# A nanobody against a transcriptional regulator from Enterobacteriaceae

Target, a transcriptional regulator from Enterobacteriaceae: MTLTQIHALLAVLEYGGFTEASKRLYMTQSAVSQAISALEDELGVDILIRERRKEIEITAAGSRIVRHLRAIQRDVNAVKEIAEQEKTNPTRTLRIGCFPSACACILPRCDSLF

Starting nanobody, numbered sequentially along the chain: QVQLVETGGGLVQAGGSLRLSCAASGNISSLLSMGWFRQAPGKQRELVAAILERGIRVYADSVKGRFTISRDNTKGSVYLQMNSLKPEDTAVYYCAASDDDDLDYDVDYWGRGTQVTVSS

Predicted structure:
């Protein structure tokens, strides 16, 4: 299972089709489809229901898997954000991490920054 | 608060069709997902079909190609067209809705259910 495969699947779901996903990823539609098929083959589970004229359809098992793939993507993005902050601001800024209700007492906008 | 009312259940012979309707009322503008679960006797309730945020449609493997879900966003109504029905589809069908885009894990509202019986 590769991050490229995960990104291809989530882009199809986010942008509503292979055409929009392929444009966003700078890949061909066939490359997007092959990446997703390779992911499904490795997992042994169908995720996309491929119908040429319907909106995006997924299996129930696929929906449960996608929830976890989205979490993986978020963590990948967090890693990239931390690395980018180190390049543009080598001294890390320590901030208070909190839940929204706790931050209402301390900061006007409560975000976890680390 | 959201109220969900199912209609369209009944008795049908194998190979037949039914169309279930779910009317939603109340504060329906907050709903991000709607769909159908079913529970056969002695079995756990399972997701049949859903429409998620951005119009992503979800189907159980056992019903893909036979069932079609659709939604009227202006009315908050969801429909399940059930074709090529099998005795295994016999169950109580429940409309479900959520303020979250993850209906299979987080249902906020349930309908009372409608019986579907498929005879051989």

Every structure and every effect on binding described here came from computation, not from an experiment.

## Trial 1: R57L/Y105F

We begin with R57L in CDR2 and Y105F in CDR3, which together were predicted to be tolerated, with no clear change. Leu57 gave up arginine's salt bridge to target Glu55 but kept the backbone hydrogen bonds to target Ile56 and Ile58. Phe105 lost tyrosine's contact with target Arg67.

The pose shifted, breaking the binder's Tyr59 backbone bonds and Asp102 salt bridge. New contacts may have compensated, including a salt bridge from framework Lys64 to target Glu57. The starting sequence remained the working design.

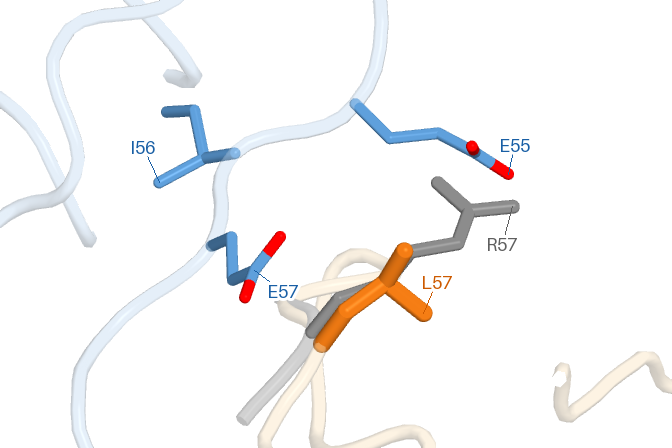
R57L near target Glu55, Ile56 and Glu57, with the old side chain gray, the new one orange and target residues blue. The close-ups each come from a single predicted structure, whose polar contacts are dashed; the discussion ignores those that don't recur across predictions.

## Trial 2: G55F/R57I/V58Y/Y105Q

Predicted affinity fell sharply with G55F/R57I/V58Y in CDR2 and Y105Q in CDR3, and the set was dropped. The variant could not be placed reliably, so we can reason only from the old contacts. Binder Val58 had nestled against target Ile58, Ala60 and Ser63, where tyrosine may be too large, though any of the replacements could have contributed.

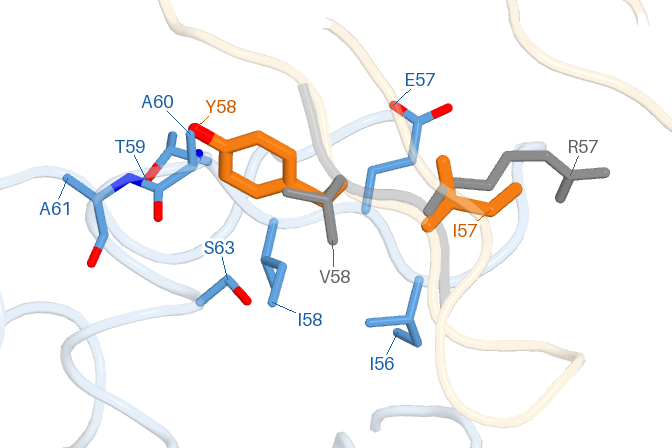
R57I/V58Y laid onto the earlier pose, near target Ile56, Ile58, Ala60 and Ser63.

## Trial 3: V58G/Y59M

The CDR2 pair V58G/Y59M badly underperformed in silico and was discarded. No trustworthy complex emerged. Binder Tyr59 had rested against target Ile49 and Glu57 while its backbone bonded to target Ile58 and Ala60. Glycine removes the neighboring valine's side chain and methionine replaces a ring with a flexible chain, plausibly loosening this strand-like pairing.

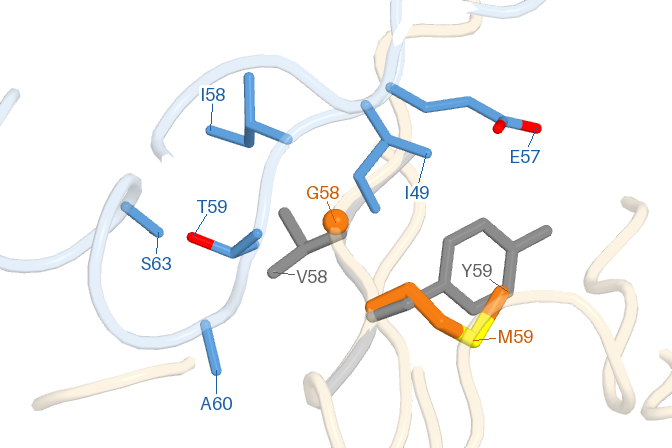
V58G/Y59M laid onto the earlier pose, near target Ile49, Glu57, Ile58 and Ala60.

## Trial 4: G55Y/D102N

With G55Y in CDR2 and D102N in CDR3, the nanobody was predicted to bind far worse, and neither was kept. Its placement was uncertain. Binder Gly55 had only grazed target Glu55 and Ile56, and a ring may fit that part of the loop poorly. Neutral Asn102 also could not reproduce aspartate's salt bridge to target Arg67.

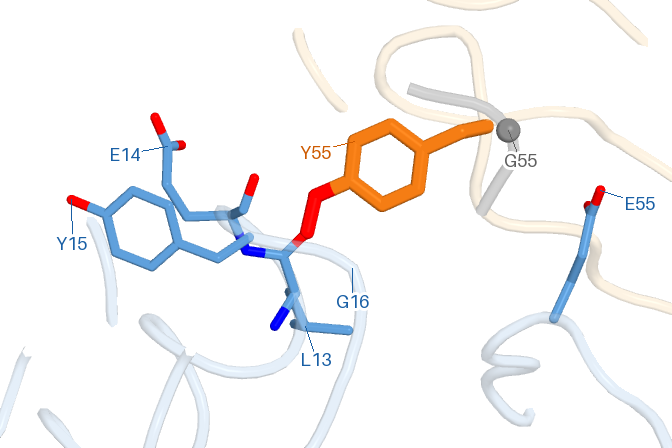
G55Y near target Leu13, Glu14, Tyr15 and Glu55.

## Trial 5: Y59N/Y105H

Y59N in CDR2 with Y105H in CDR3 came out behind in the prediction, leaving the working design unchanged. Again there was no dependable pose. The binder's tyrosines had offered broad surfaces to target Ile49 and Arg67, respectively, which smaller, more polar side chains might cover less well.

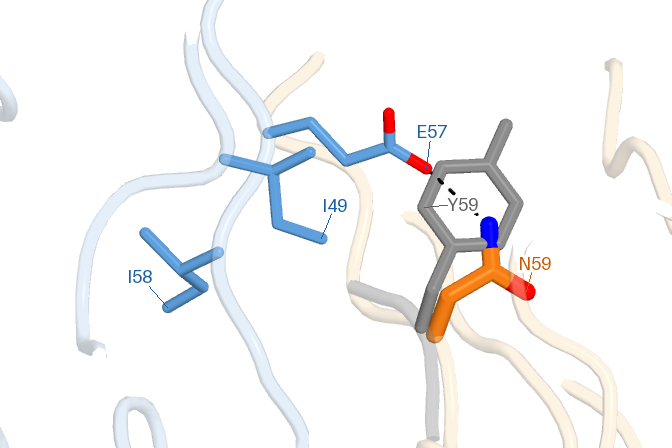
Y59N near target Ile49, Glu57 and Ile58.

## Trial 6: S30R/G55N/D101E/D102Y

S30R in CDR1, G55N in CDR2 and D101E/D102Y in CDR3 together outperformed the start in silico and became the working design. The visible changes were in CDR3. Glu101, longer than the unengaged aspartate, reached target Arg70 to form a salt bridge. Tyr102 traded aspartate's salt bridge with target Arg67 for packing against Val66, Arg67 and Arg70, plus a hydrogen bond to Arg70. Arginines suit such partners, since a ring can lie along their stems while polar groups meet their tips.

Binder Asp104 switched from target Arg64 to Arg67, and binder Tyr105 lost its packing there. Arg30 made no lasting contact, and Asn55 touched the target as lightly as glycine had. We cannot credit any single replacement.

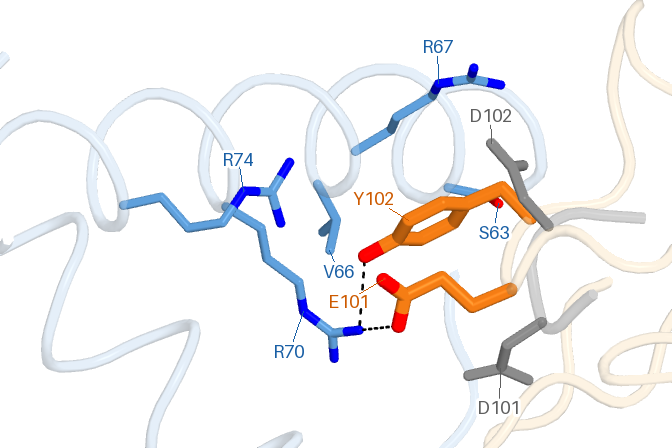
D101E/D102Y near target Val66, Arg67, Arg70 and Arg74.

## Trial 7: V58L/Y102D

V58L in CDR2, combined with the CDR3 reversion Y102D, was predicted to be severely damaging and was rejected. Asp102 exchanged the ring's packing for salt bridges to target Arg67 and Arg70. Leu58 still touched target Ile58 but lost Ala60 and Ser63, while binder Tyr59 lost its contact with target Ile49 and its backbone bond to Ile58. Leucine branches farther from the backbone than valine, which may have unsettled the pairing.

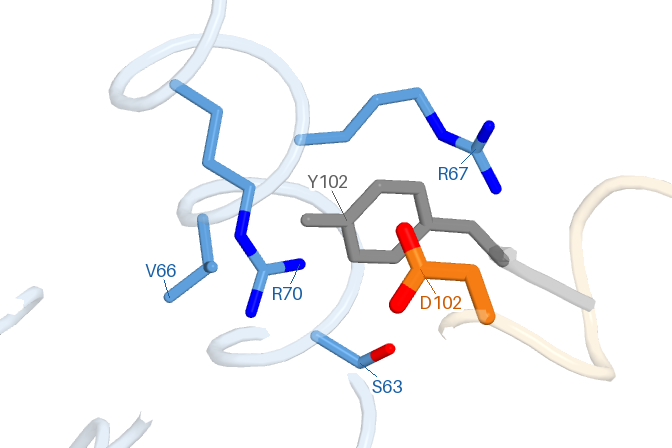
Y102D near target Ser63, Val66, Arg67 and Arg70.

## Trial 8: R54Y/V58A

Predicted affinity fell with the CDR2 replacements R54Y/V58A, so they were set aside. Tyr54 still lay against target Glu14 but lacked arginine's salt bridge. Ala58 reached only target Ile58, apparently too short for Ala60 and Ser63. Binder Arg57 also lost its backbone bond to target Ile56, and a new salt bridge from binder Glu53 to target Arg70 did not seem to compensate.

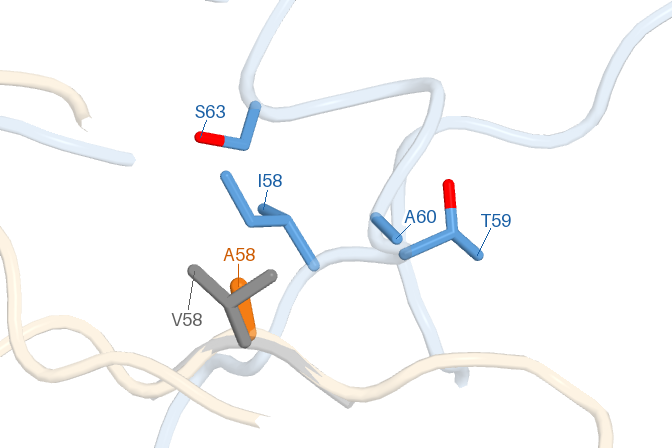
V58A near target Ile58, Thr59, Ala60 and Ser63.

## Trial 9: D99L/Y102D

In CDR3, D99L/Y102D came out level with the working design in the prediction and was not adopted. Position 99 made no stable contact either way. Asp102 kept only the packing against target Arg67, but binder Asp104 returned to target Arg64 and binder Tyr105 regained Arg67.

So the loop seemed able to manage without Tyr102. That points toward V58L as the main problem in trial 7, although the accompanying D99L prevents a clean comparison.

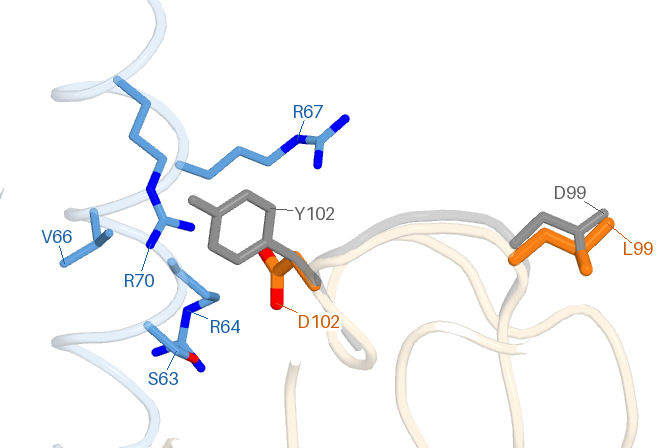
D99L/Y102D near target Arg64, Val66, Arg67 and Arg70.

## Trial 10: E53P/D99Y

E53P in CDR2 and D99Y in CDR3 were predicted to be advantageous, and both entered the working design. Neither position touched the target consistently before or after, so contacts do not explain the gain. Proline may have stiffened CDR2, or shedding negative charge may have helped, but these are guesses.

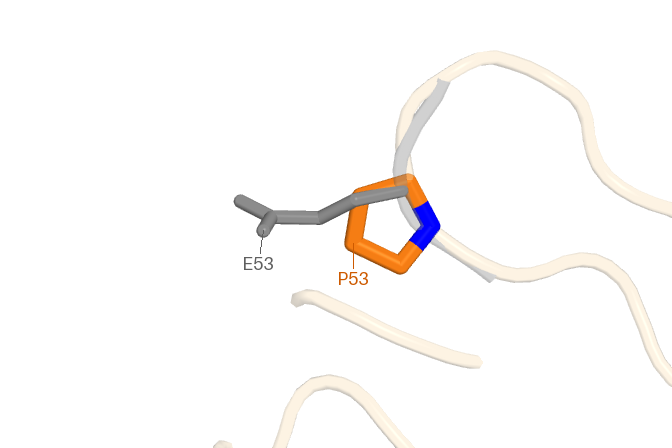
E53P, with no target residue close enough to be drawn.

## Trial 11: R54L/V58I

The CDR2 variant R54L/V58I was predicted to bind much worse and went no further. Its binding mode was unresolved. Leu54 could not make arginine's salt bridge to target Glu14, and isoleucine's extra carbon may have crowded valine's site beside target Ala60 and Ser63. We cannot separate the two effects.

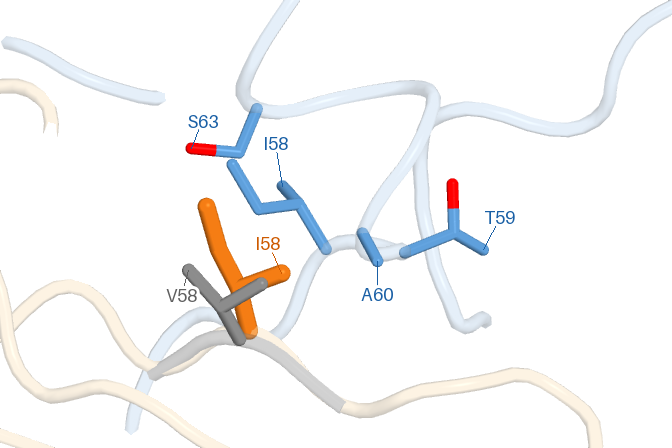
V58I laid onto the earlier pose, near target Ile58, Thr59, Ala60 and Ser63.

## Trial 12: Y59P/D104Q

Y59P in CDR2 with D104Q in CDR3 underperformed in silico, and the working design stood. Pro59 still touched target Ile49 and Glu57, but the backbone bonds to target Ile58 and Ala60 disappeared. Proline has no amide hydrogen to donate and suits strand pairing poorly. Gln104 exchanged a salt bridge with target Arg67 for a hydrogen bond to Ser63. Either loss could have mattered.

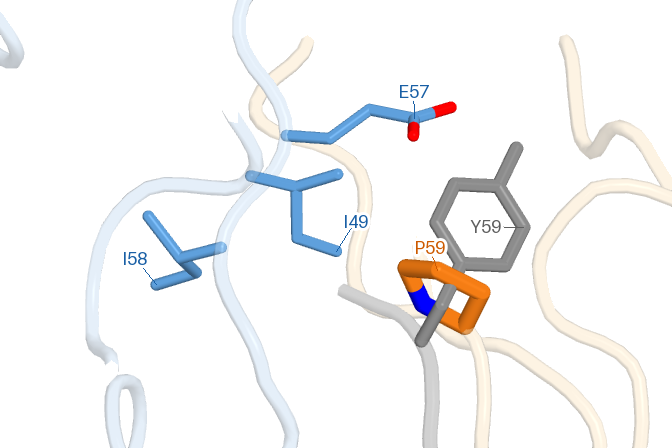
Y59P near target Ile49, Glu57 and Ile58.

## Trial 13: N55D/D104G

Predicted affinity dropped steeply for N55D in CDR2 with D104G in CDR3, and neither was retained. Gly104 lost the salt bridge to target Arg67 and offered nothing in return. Asp55 skimmed target Glu55 and Ile56 as asparagine had, but now brought a negative charge near that glutamate. Lost attraction and added repulsion may have combined.

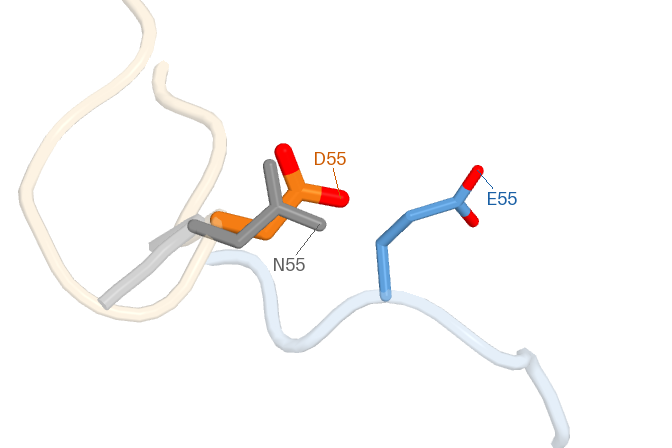
N55D near target Glu55.

## Trial 14: R57K/Y59N/D100E/Y102P

R57K/Y59N in CDR2 and D100E/Y102P in CDR3 came out far behind in the prediction and were discarded. The model gave no reliable placement. Lys57 and Glu100 preserved the charges that had paired with target Glu55 and Arg67, though with different reach. The other replacements removed rings from both contact patches, perhaps the greater disruption.

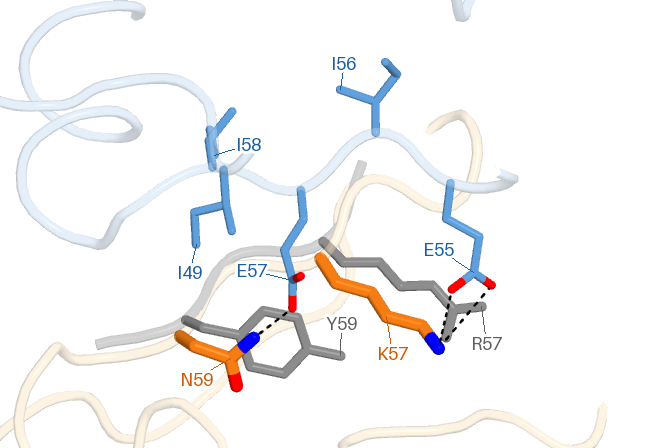
R57K/Y59N near target Ile49, Glu55, Ile56, Glu57 and Ile58.

## Trial 15: R54F/Y59W

R54F/Y59W, both in CDR2, was predicted to be highly damaging and was not carried forward. With no credible pose, the explanation is tentative. Phe54 removed the charge that had met target Glu14, and Trp59 may have been too broad for tyrosine's place against target Ile49 and Glu57.

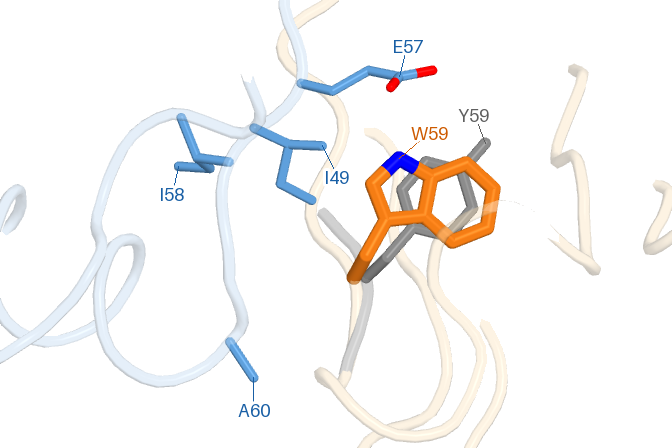
Y59W laid onto the earlier pose, near target Ile49, Glu57, Ile58 and Ala60.

## Trial 16: D100S/L103I

With D100S/L103I in CDR3, predicted affinity rose, giving a new working design. Ser100 surrendered aspartate's salt bridge to target Arg67, and Ile103, like leucine, made no persistent contact.

The gains appeared next door. Binder Asp104 moved from target Arg67 to pack and form a salt bridge with Arg64, while binder Tyr105 hydrogen-bonded to the Arg64 backbone. Binder Tyr102 lost target Val66. The pair may have let the loop settle more favorably along the helix.

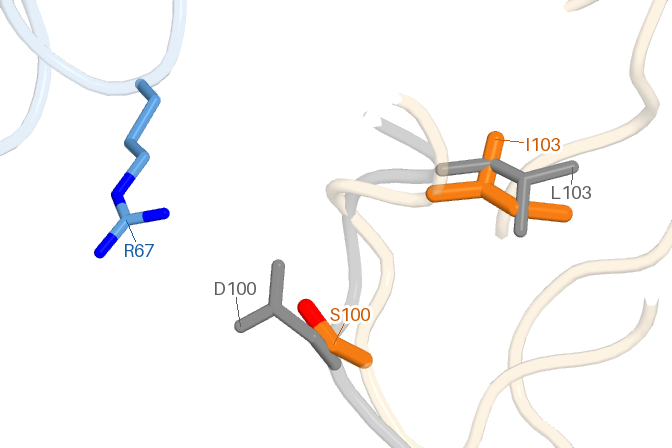
D100S/L103I near target Arg67.

## Trial 17: Y102L/Y105R

The CDR3 replacements Y102L/Y105R strongly underperformed in silico and were rejected. Leu102 still touched target Arg67 and bonded to it through the backbone, but lost the hydrogen bond to Arg70. Binder Tyr105 had lain against target Arg64 and Arg67, hydrogen-bonding to the Arg64 backbone and to His68. Arg105 lost all this and put a positive charge beside Arg67, probably a repulsive encounter. Binder Asp104 also left Arg64 for Arg67.

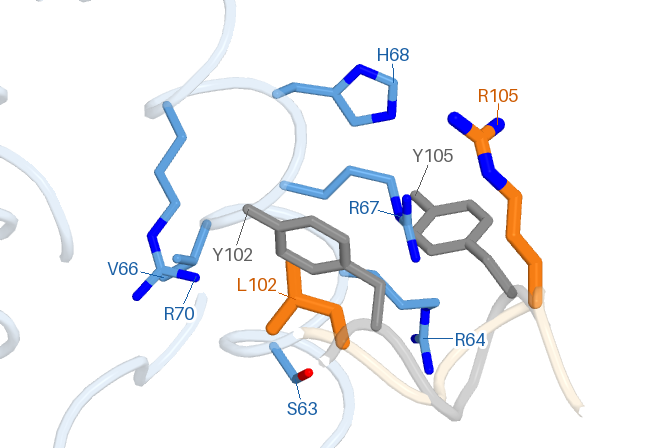
Y102L/Y105R near target Arg64, Arg67, His68 and Arg70.

## What the predictions favor for this target

The best design came from trial 16 and carried the replacements of trials 6, 10 and 16. It was predicted to bind far better than the start, with a confidently modelled interface.

Final nanobody: QVQLVETGGGLVQAGGSLRLSCAASGNISRLLSMGWFRQAPGKQRELVAAILPRNIRVYADSVKGRFTISRDNTKGSVYLQMNSLKPEDTAVYYCAASYSEYIDYDVDYWGRGTQVTVSS

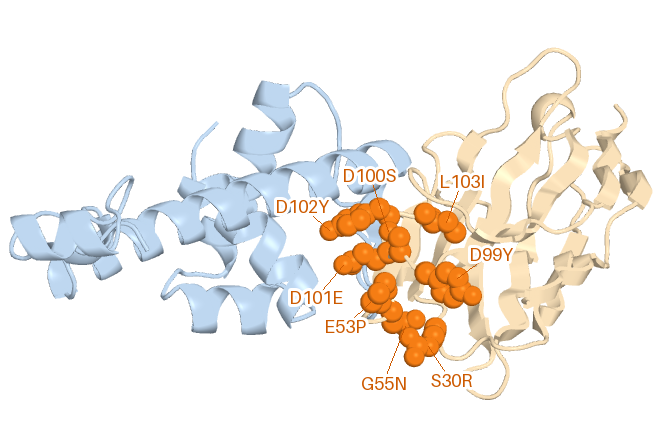
The final complex, with the target pale blue, the binder pale orange and side chains that differ from the start as orange spheres.

So what did this target want? First, the predictions favored a CDR2 whose backbone at positions 57 and 59 paired with target Ile56, Ile58 and Ala60. Binder Ile56 supplied hydrophobic packing against target Leu13 and Ile58, compact Val58 fitted beside target Ala60 and Ser63, and Tyr59 covered target Ile49 with framework Lys64. Binder Arg54 and Arg57 met target Glu14 and Glu55, although the charge at 57 appeared dispensable in one variant.

Second, they favored acids and tyrosines in CDR3, facing the target's arginine-rich helix. Binder Glu101 paired with Arg70 and Asp104 with Arg64. Tyr102 and Tyr105 lay against Arg67 and added hydrogen bonds, though each could be replaced in some settings. Extra acidity was not automatically helpful, since variants that removed Asp99 or Asp100 came out ahead in the prediction.

The predictions argued against changing Arg54, Val58 or Tyr59, placing a ring or an acid at binder position 55, removing the acid at 104, or putting a positive charge at 105. Every replacement was tried alongside others, so these preferences remain inferences from combinations.